Biochemist: The binder covers a largely helical, hydrophobic surface, edged with charged side chains, on an IS4/IS5 family transposase from Lachnospiraceae.

The target sequence, possibly a single domain, is: MTFPETVKTTLWDIIDEMSLSISSFVNNPDKDFLRRRKLDFKKMMRLIISMESGSMNHELLKFFNYDFSAPTSSAFYQQRSKLSVSAFRHLLREFNLNYSRLYRESG

The starting 80-residue minibinder is: QKKMSIEELKEEAEENDEEFKNKFGEKLPPPYKNLKFQKLVFAQLESISEDDEEQEEEEEELIEEGLENLRLLLRWIDKQ

Predicted starting complex, target first:
Amino acid sequence: MTFPETVKTTLWDIIDEMSLSISSFVNNPDKDFLRRRKLDFKKMMRLIISMESGSMNHELLKFFNYDFSAPTSSAFYQQRSKLSVSAFRHLLREFNLNYSRLYRESG
Amino acid sequence: QKKMSIEELKEEAEENDEEFKNKFGEKLPPPYKNLKFQKLVFAQLESISEDDEEQEEEEEELIEEGLENLRLLLRWIDKQ
Repeated sequence: MTFPETVKTTLWDIIDEMSLSISSFVNNPDKDFLRRRKLDFKKMMRLIISMESGSMNHELLKFFNYDFSAPTSSAFYQQRSKLSVSAFRHLLREFNLNYSRLYRESG
Repeated sequence: QKKMSIEELKEEAEENDEEFKNKFGEKLPPPYKNLKFQKLVFAQLESISEDDEEQEEEEEELIEEGLENLRLLLRWIDKQ
């Protein structure tokens, strides 16, 4: 596995790990992200860090491979409001820590 | 305790890139540069008091810059 591939895998693994215990990362852990939706916690995090400058509807279509069943911008903003700032703080912290380790191991 | 603007954090990350080159004859590759910026952003985030409403806005700005830096790193990775 190349170094770029390993870095990307590490980032996705952090998000996967967060999705196993989302109570610290959502505003209302008794309600938020408990029901099955097209935009679950994992997809929300991946979309937010990978989206570009297109309209929200376009970015949603792109993320869902231009499937007609892609969620609307309204659905996105509803789910976005459930994420705590702590989710992004944690992601940034864990990524920085893991990157240092990966570099030492790639030598 | 020194607080730096986003532009100052970016300049410090680039200055460290030149320092590395001067010592080792190489520039830092883009993932290193992006990660150095992230470390500087996070170090400043650690100094923010959660009890101050104005500092909460500063935290959000730093987080948004950190997220944008991750997006740039992902674009670089996808081109490899």

Structural biologist: The binder's second helix lies along target residues R93 to Y103, while its third runs from F88 past I49 and L11 to P4. All structures and outcomes here are computed, and none has been tested experimentally.

Biochemist: The first trial is K39F, replacing a binder lysine that rests against the target's N96. Does the binder become less sticky?

Structural biologist: No, it is predicted to be about equally sticky. The phenylalanine touches the target's N96 and Y99, with no clear benefit, so the starting design remains the incumbent, our best so far.

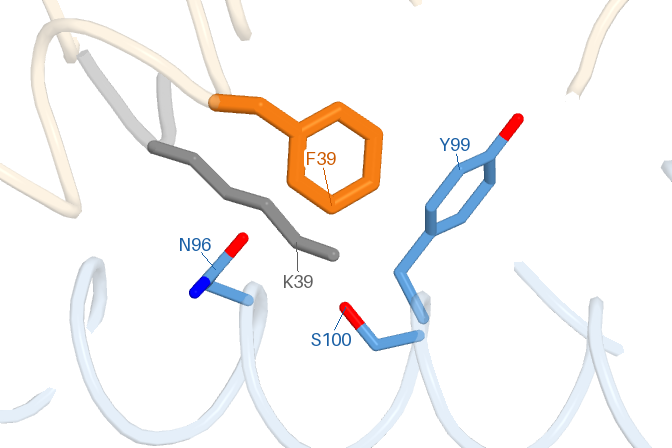
K39F near target N96, Y99 and S100, with the old side chain gray, the new one orange and target residues blue. Only one of the repeated predictions is pictured each time, with dashes for its possible hydrogen bonds; the text follows the consensus of the predictions, so the two can differ.

Biochemist: Next is E12M+Q38F+F42Q+D78N. E12 has no stable target contact, Q38 grazes the target's L92 and N96, F42 lies against its R93, and D78 forms a salt bridge with its K8. Is this at least as good as the incumbent?

Structural biologist: Yes, it roughly matches it in the predictions, but doesn't replace it. F38 meets the target's F95 and N96, Q42 and N78 hydrogen-bond to its N96 and K8 respectively, and M12 stays clear. Gains and losses may cancel.

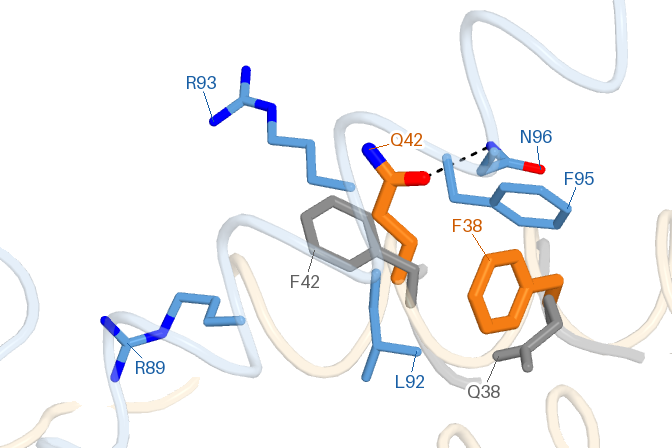
F42Q and Q38F beside target L92, R93, F95 and N96.

Biochemist: I77, on the third helix, sits against the target's P4, V7 and K8. Does I77A improve recognition?

Structural biologist: Yes, predicted recognition improves greatly, making this the incumbent. Alanine keeps contact with the target's P4 and K8, and the binder's W76 now reaches the target's F3. The branched isoleucine probably crowds this spot, whereas a small, helix-favoring alanine lets the helix settle.

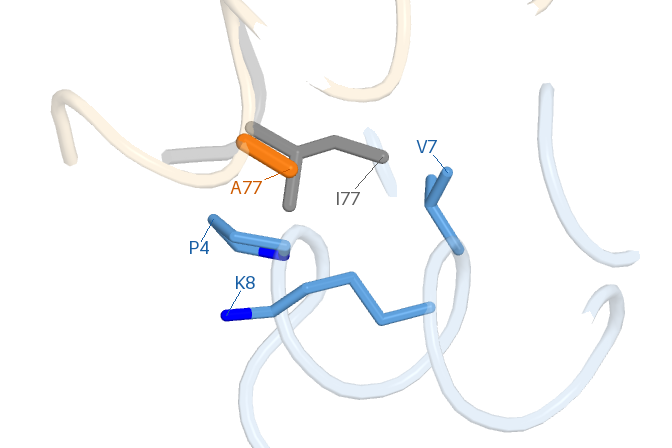
I77A facing target P4, V7 and K8.

Biochemist: In this incumbent, K39 leans on the target's Y99. Does K39Q weaken binding?

Structural biologist: Yes, predicted binding is weaker. Glutamine still touches Y99, so the contacts don't explain it. Lysine's long carbon chain, like phenylalanine's ring, may offer the tyrosine more nonpolar surface.

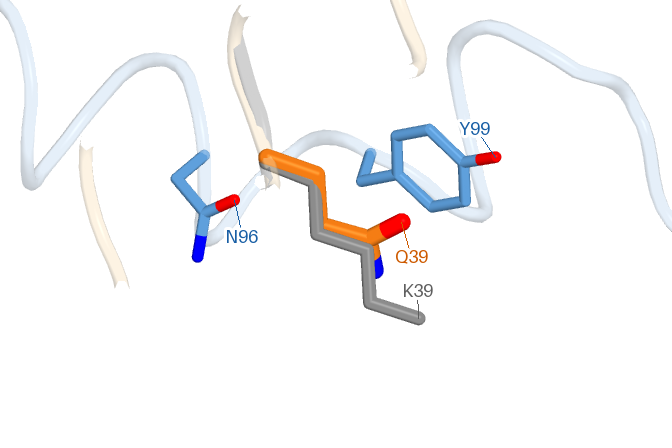
K39Q beside target N96 and Y99.

Biochemist: Take D17S+Y32R+L35F+L45I. D17 brushes the target's Y103 and L45 its L92. Y32 rests on its S106 and hydrogen-bonds to that backbone, while L35 nestles among its F95, Y99, L102 and Y103. Does this meet the incumbent's standard?

Structural biologist: No, it is predicted to fall far short. S17 and R32 make no lasting contact, and I45 only grazes the target. F35 touches the target's Y99, S100 and Y103 but leaves F95 and L102. Losing the tyrosine's hold and the leucine's fit could both matter, though neither is isolated.

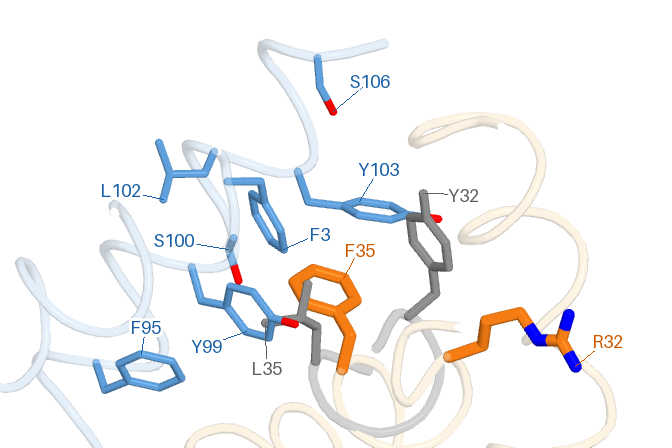
L35F and Y32R with target F95, Y99, L102, Y103 and S106.

Biochemist: L45 only skims the target's L92. Is the target better recognized with L45E?

Structural biologist: No, modelled recognition is much worse. Glutamate hardly reaches the target's R93, the binder shifts, and its L35 loses the target's F95 and Y99. A charge beside this hydrophobic patch may disturb the seating of the whole second helix, even from a position with little direct contact.

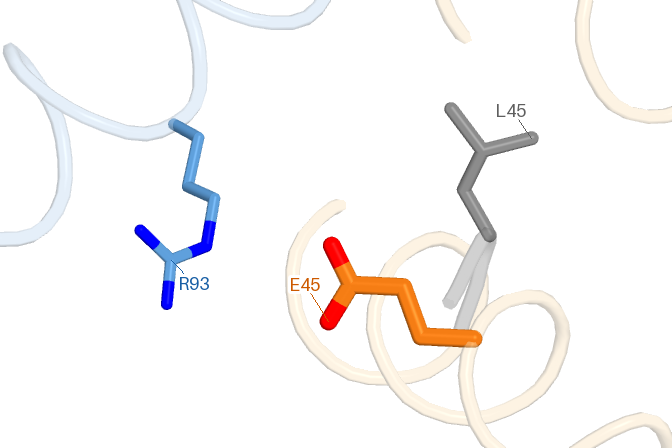
L45E near target R93, with the old binder laid onto the new pose.

Biochemist: K23, in a binder loop, lightly touches the target's G107. Does K23R loosen the binder's grip?

Structural biologist: Yes, the predicted grip is weaker. Arginine keeps the charge but makes no steady target contact. Losing so faint a touch hardly explains the result.

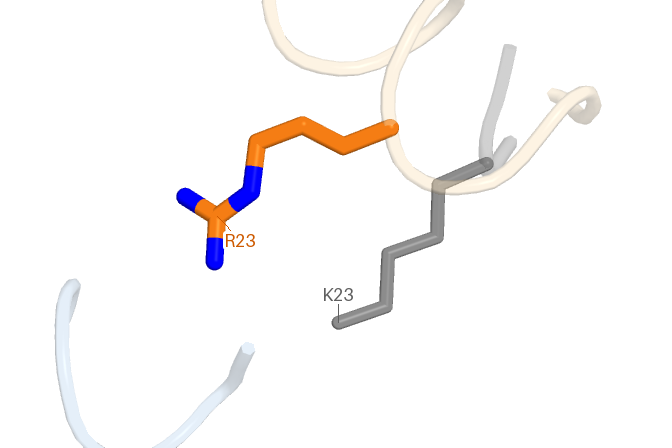
K23R, with the old binder laid onto the new pose and no target residue close enough to draw.

Biochemist: L70 sits among the target's L11, L91, L92 and F95. Does L70A hold its own against the incumbent?

Structural biologist: No, it falls short in the predictions. Alanine loses steady contact with that whole cluster, probably leaving a hydrophobic pocket unfilled. Trimming a side chain appears to help at binder position 77 but hurt here.

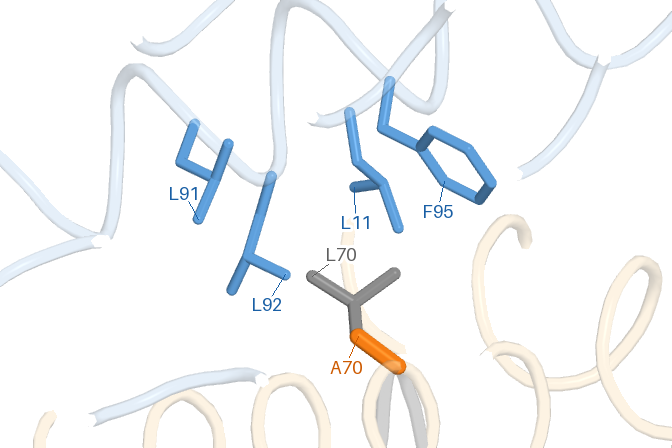
L70A facing target L11, L91, L92 and F95.

Biochemist: Now Y32L+K39Q+R75Q+W76Y. Y32 holds the target's S106, K39 meets its Y99, R75 its E52, and W76 its F3 and P4. Does recognition improve?

Structural biologist: No, computed recognition worsens sharply. L32 touches the target's Y103 instead, without the hydrogen bond, and Y76 keeps F3 but loses P4. Q39 and Q75 retain their partners. K39Q is unfavorable alone, and the smaller side chains at 32 and 76 may add to the cost.

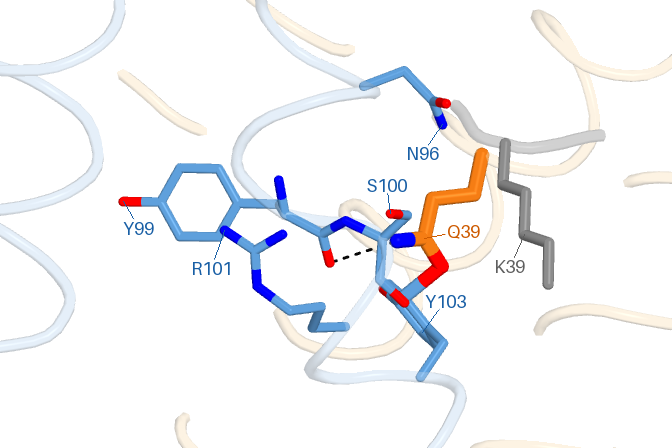
K39Q with target N96, Y99, S100, R101 and Y103.

Biochemist: In K23R+Y32H+K36V+L67A, K23 starts out grazing the target's G107 and K36 its Y99, while Y32 bonds to its S106 and L67 lies against its F88. Is the binder less sticky?

Structural biologist: Yes, much less, by prediction. H32 hydrogen-bonds to the target's Y99 and touches Y103, A67 leaves F88 and just brushes L92, and R23 and V36 lack stable contacts. Uncovering F88 and releasing S106 plausibly compound the cost of K23R.

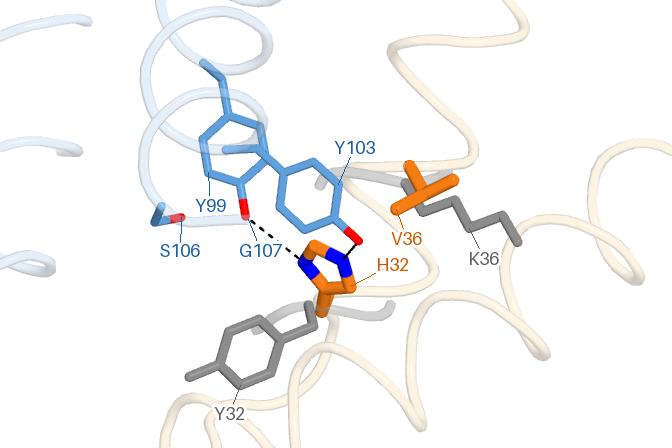
Y32H and K36V near target Y99, Y103, S106 and G107.

Biochemist: Consider Q38L+F42Q+L70F+L74V. Q38 touches the target's F95, and F42 its L92, R93 and N96. L70 occupies the pocket of L11, L91, L92 and F95, and L74 meets the target's K8, L11, W12 and I49. Does this clear the incumbent's bar?

Structural biologist: Yes, it is predicted to surpass it, and all four mutations join I77A in the new incumbent. L38 covers the target's L92 and F95, with a backbone hydrogen bond to N96. Q42 also hydrogen-bonds to N96 while keeping L92 and R93. F70 extends the pocket contacts to I49, and V74 now touches S50 instead. The ring may fill the pocket better while valine makes room a turn away, but no single mutation can take the credit.

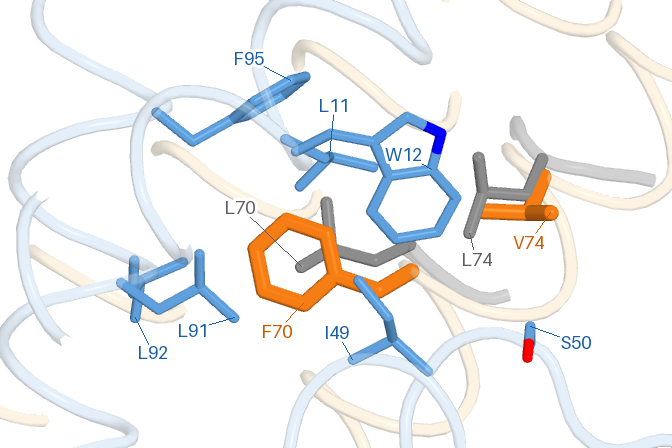
L70F and L74V among target L11, W12, I49, S50, L91, L92 and F95.

Biochemist: K39 now touches both N96 and Y99 on the target. Does K39Q improve recognition in this setting?

Structural biologist: No, predicted recognition worsens. Glutamine keeps Y99 but loses N96, consistent with a shorter, polar-tipped side chain covering this surface less well.

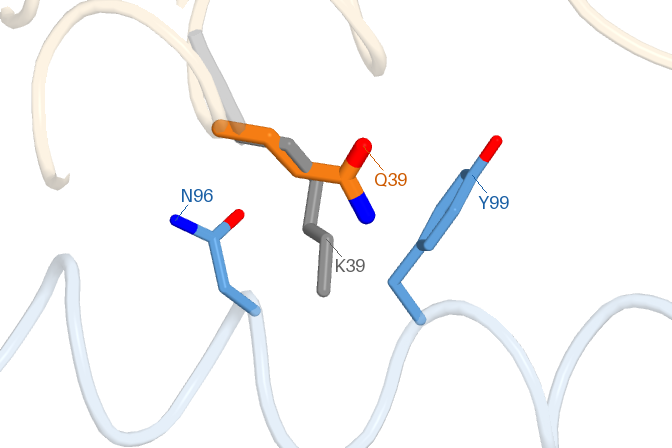
K39Q alongside target N96 and Y99.

Biochemist: Then comes P31L+Y32Q+E46D+L73P. P31 contacts the target's F3, Y32 its S106, and L73 its V7 and F95, while E46 skims its R89 and R93. Does binding weaken?

Structural biologist: Yes, predicted binding is far weaker, and the binder can't be placed reliably enough to read contacts. Proline at 73 is a suspect because it tends to break helices, but the other mutations could contribute.

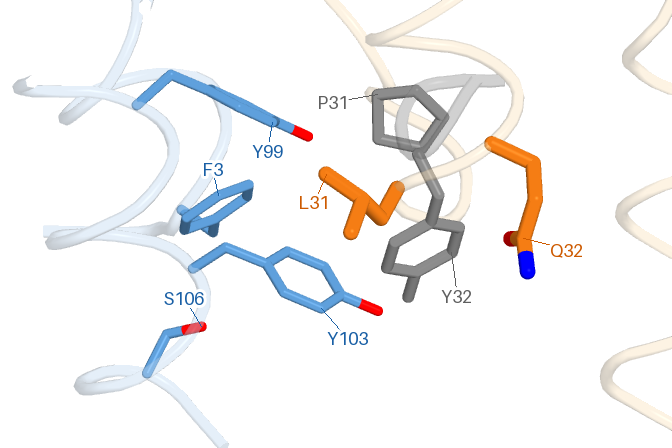
P31L and Y32Q with target F3, Y99, Y103 and S106.

Biochemist: K36 makes only glancing contact with the target's Y99. Is K36E at least the incumbent's equal?

Structural biologist: No, it is predicted to fall short. Glutamate has no steady partner, and the binder's Y32, L35 and K39 lose their packing against the target's S106, L102 and N96 respectively. Reversing the charge may unsettle this stretch of helix.

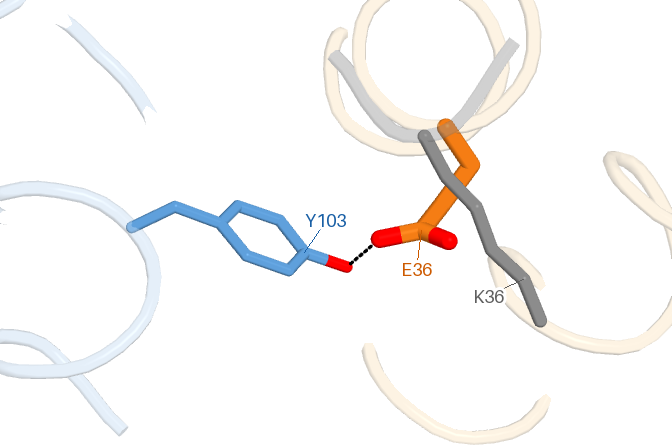
K36E near target Y103.

Biochemist: R75 lies against the target's E52. Does R75Q sharpen recognition?

Structural biologist: No, predicted recognition is essentially unchanged, and the incumbent stays. Glutamine also rests on E52, suggesting that the positive charge is dispensable here.

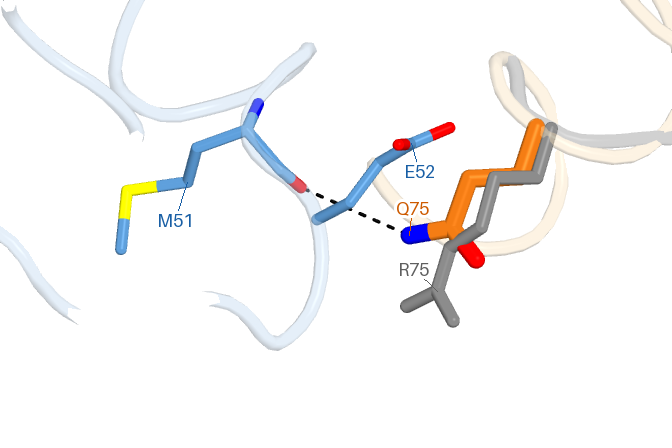
R75Q beside target M51 and E52.

Biochemist: Next is E19R+L38G+K39L+F70N. E19 has no stable target contact, L38 covers the target's L92 and F95, K39 meets its N96 and Y99, and F70 fills the pocket beside its L11. Does the binder lose stickiness?

Structural biologist: Yes, the predicted loss is large. R19 hydrogen-bonds to the backbone of the target's Y103 but approaches the like-charged R104. G38 keeps only its backbone bond to N96, L39 loses Y99, and polar N70 scarcely touches the pocket. Lost hydrophobic burial is a likely cause, in line with L70A.

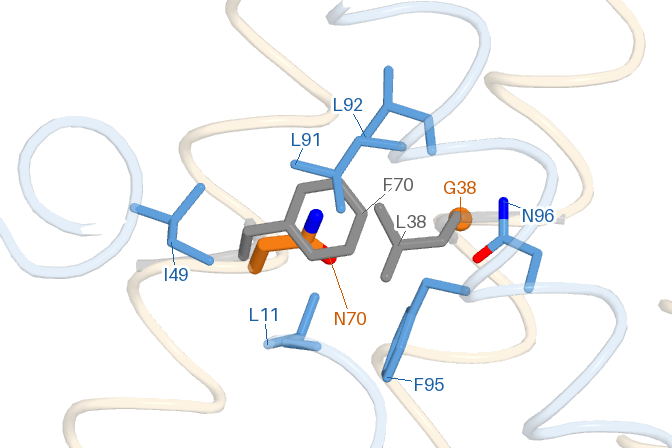
F70N and L38G with target L11, I49, L91, L92, F95 and N96.

Biochemist: Take F20Q+V41A+I63E+D78N. F20 rests on the target's Y103, V41 brushes its L92, I63 covers its V85 and F88, and D78 pairs with its K8. Does this measure up to the incumbent?

Structural biologist: No, it falls far short in the predictions, with no trustworthy placement of the binder. Putting a charge against V85 and F88 could be costly, as could removing the ring at binder position 20, but these effects can't be separated.

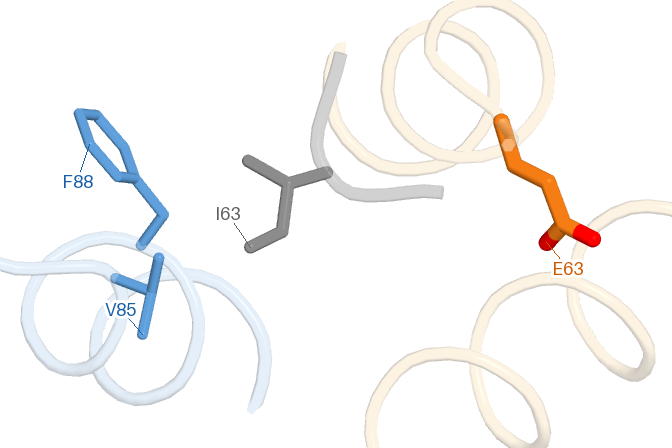
I63E near target V85 and F88, with the variant laid onto the earlier design's pose.

Biochemist: Which design is best overall?

Structural biologist: The one carrying Q38L+F42Q+L70F+L74V+I77A. It is predicted to bind far better than the start, with a confidently modelled interface.

Its sequence is: QKKMSIEELKEEAEENDEEFKNKFGEKLPPPYKNLKFLKLVQAQLESISEDDEEQEEEEEELIEEGLENFRLLVRWADKQ

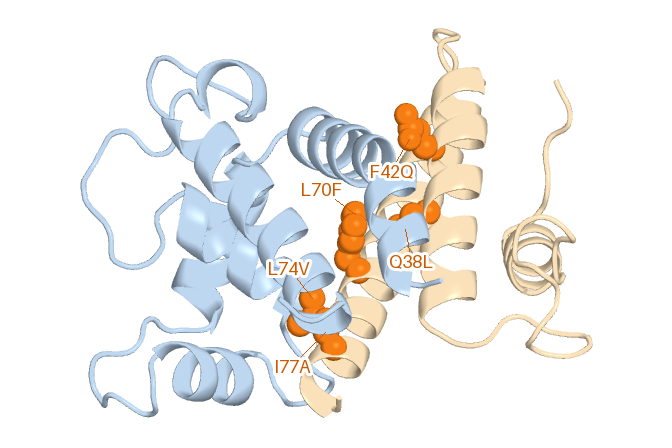
The final complex, with the target pale blue, the binder pale orange and side chains that differ from the start as orange spheres.

Biochemist: So what does this target want from a binder?

Structural biologist: The predictions favor a large hydrophobic side chain at binder position 70, in the pocket of target L11, I49, L91, L92 and F95, and a small alanine at 77, against target P4 and K8. Single mutations support both preferences. The best design also covers the target's V85 and F88 with I63 and L67, its F95 with L35, L38 and L73, and its F3 and P4 with W76.

Around that core, it has Y32 hydrogen-bonding to the target's S106, Q42 to N96, and R71 to the I48 backbone, while E59, E64 and D78 pair with target R89, R80 and K8. These are not tested individually, although every variant replacing Y32 fares much worse. Binder position 75 tolerates glutamine.

The predictions favor keeping lysine at 23, 36 and 39 and leucine at 45. They argue against glutamate at 36 or 45, glutamine at 39, a small side chain at 70 and isoleucine at 77. More tentatively, they discourage polar groups against the hydrophobic patches and proline within the third helix.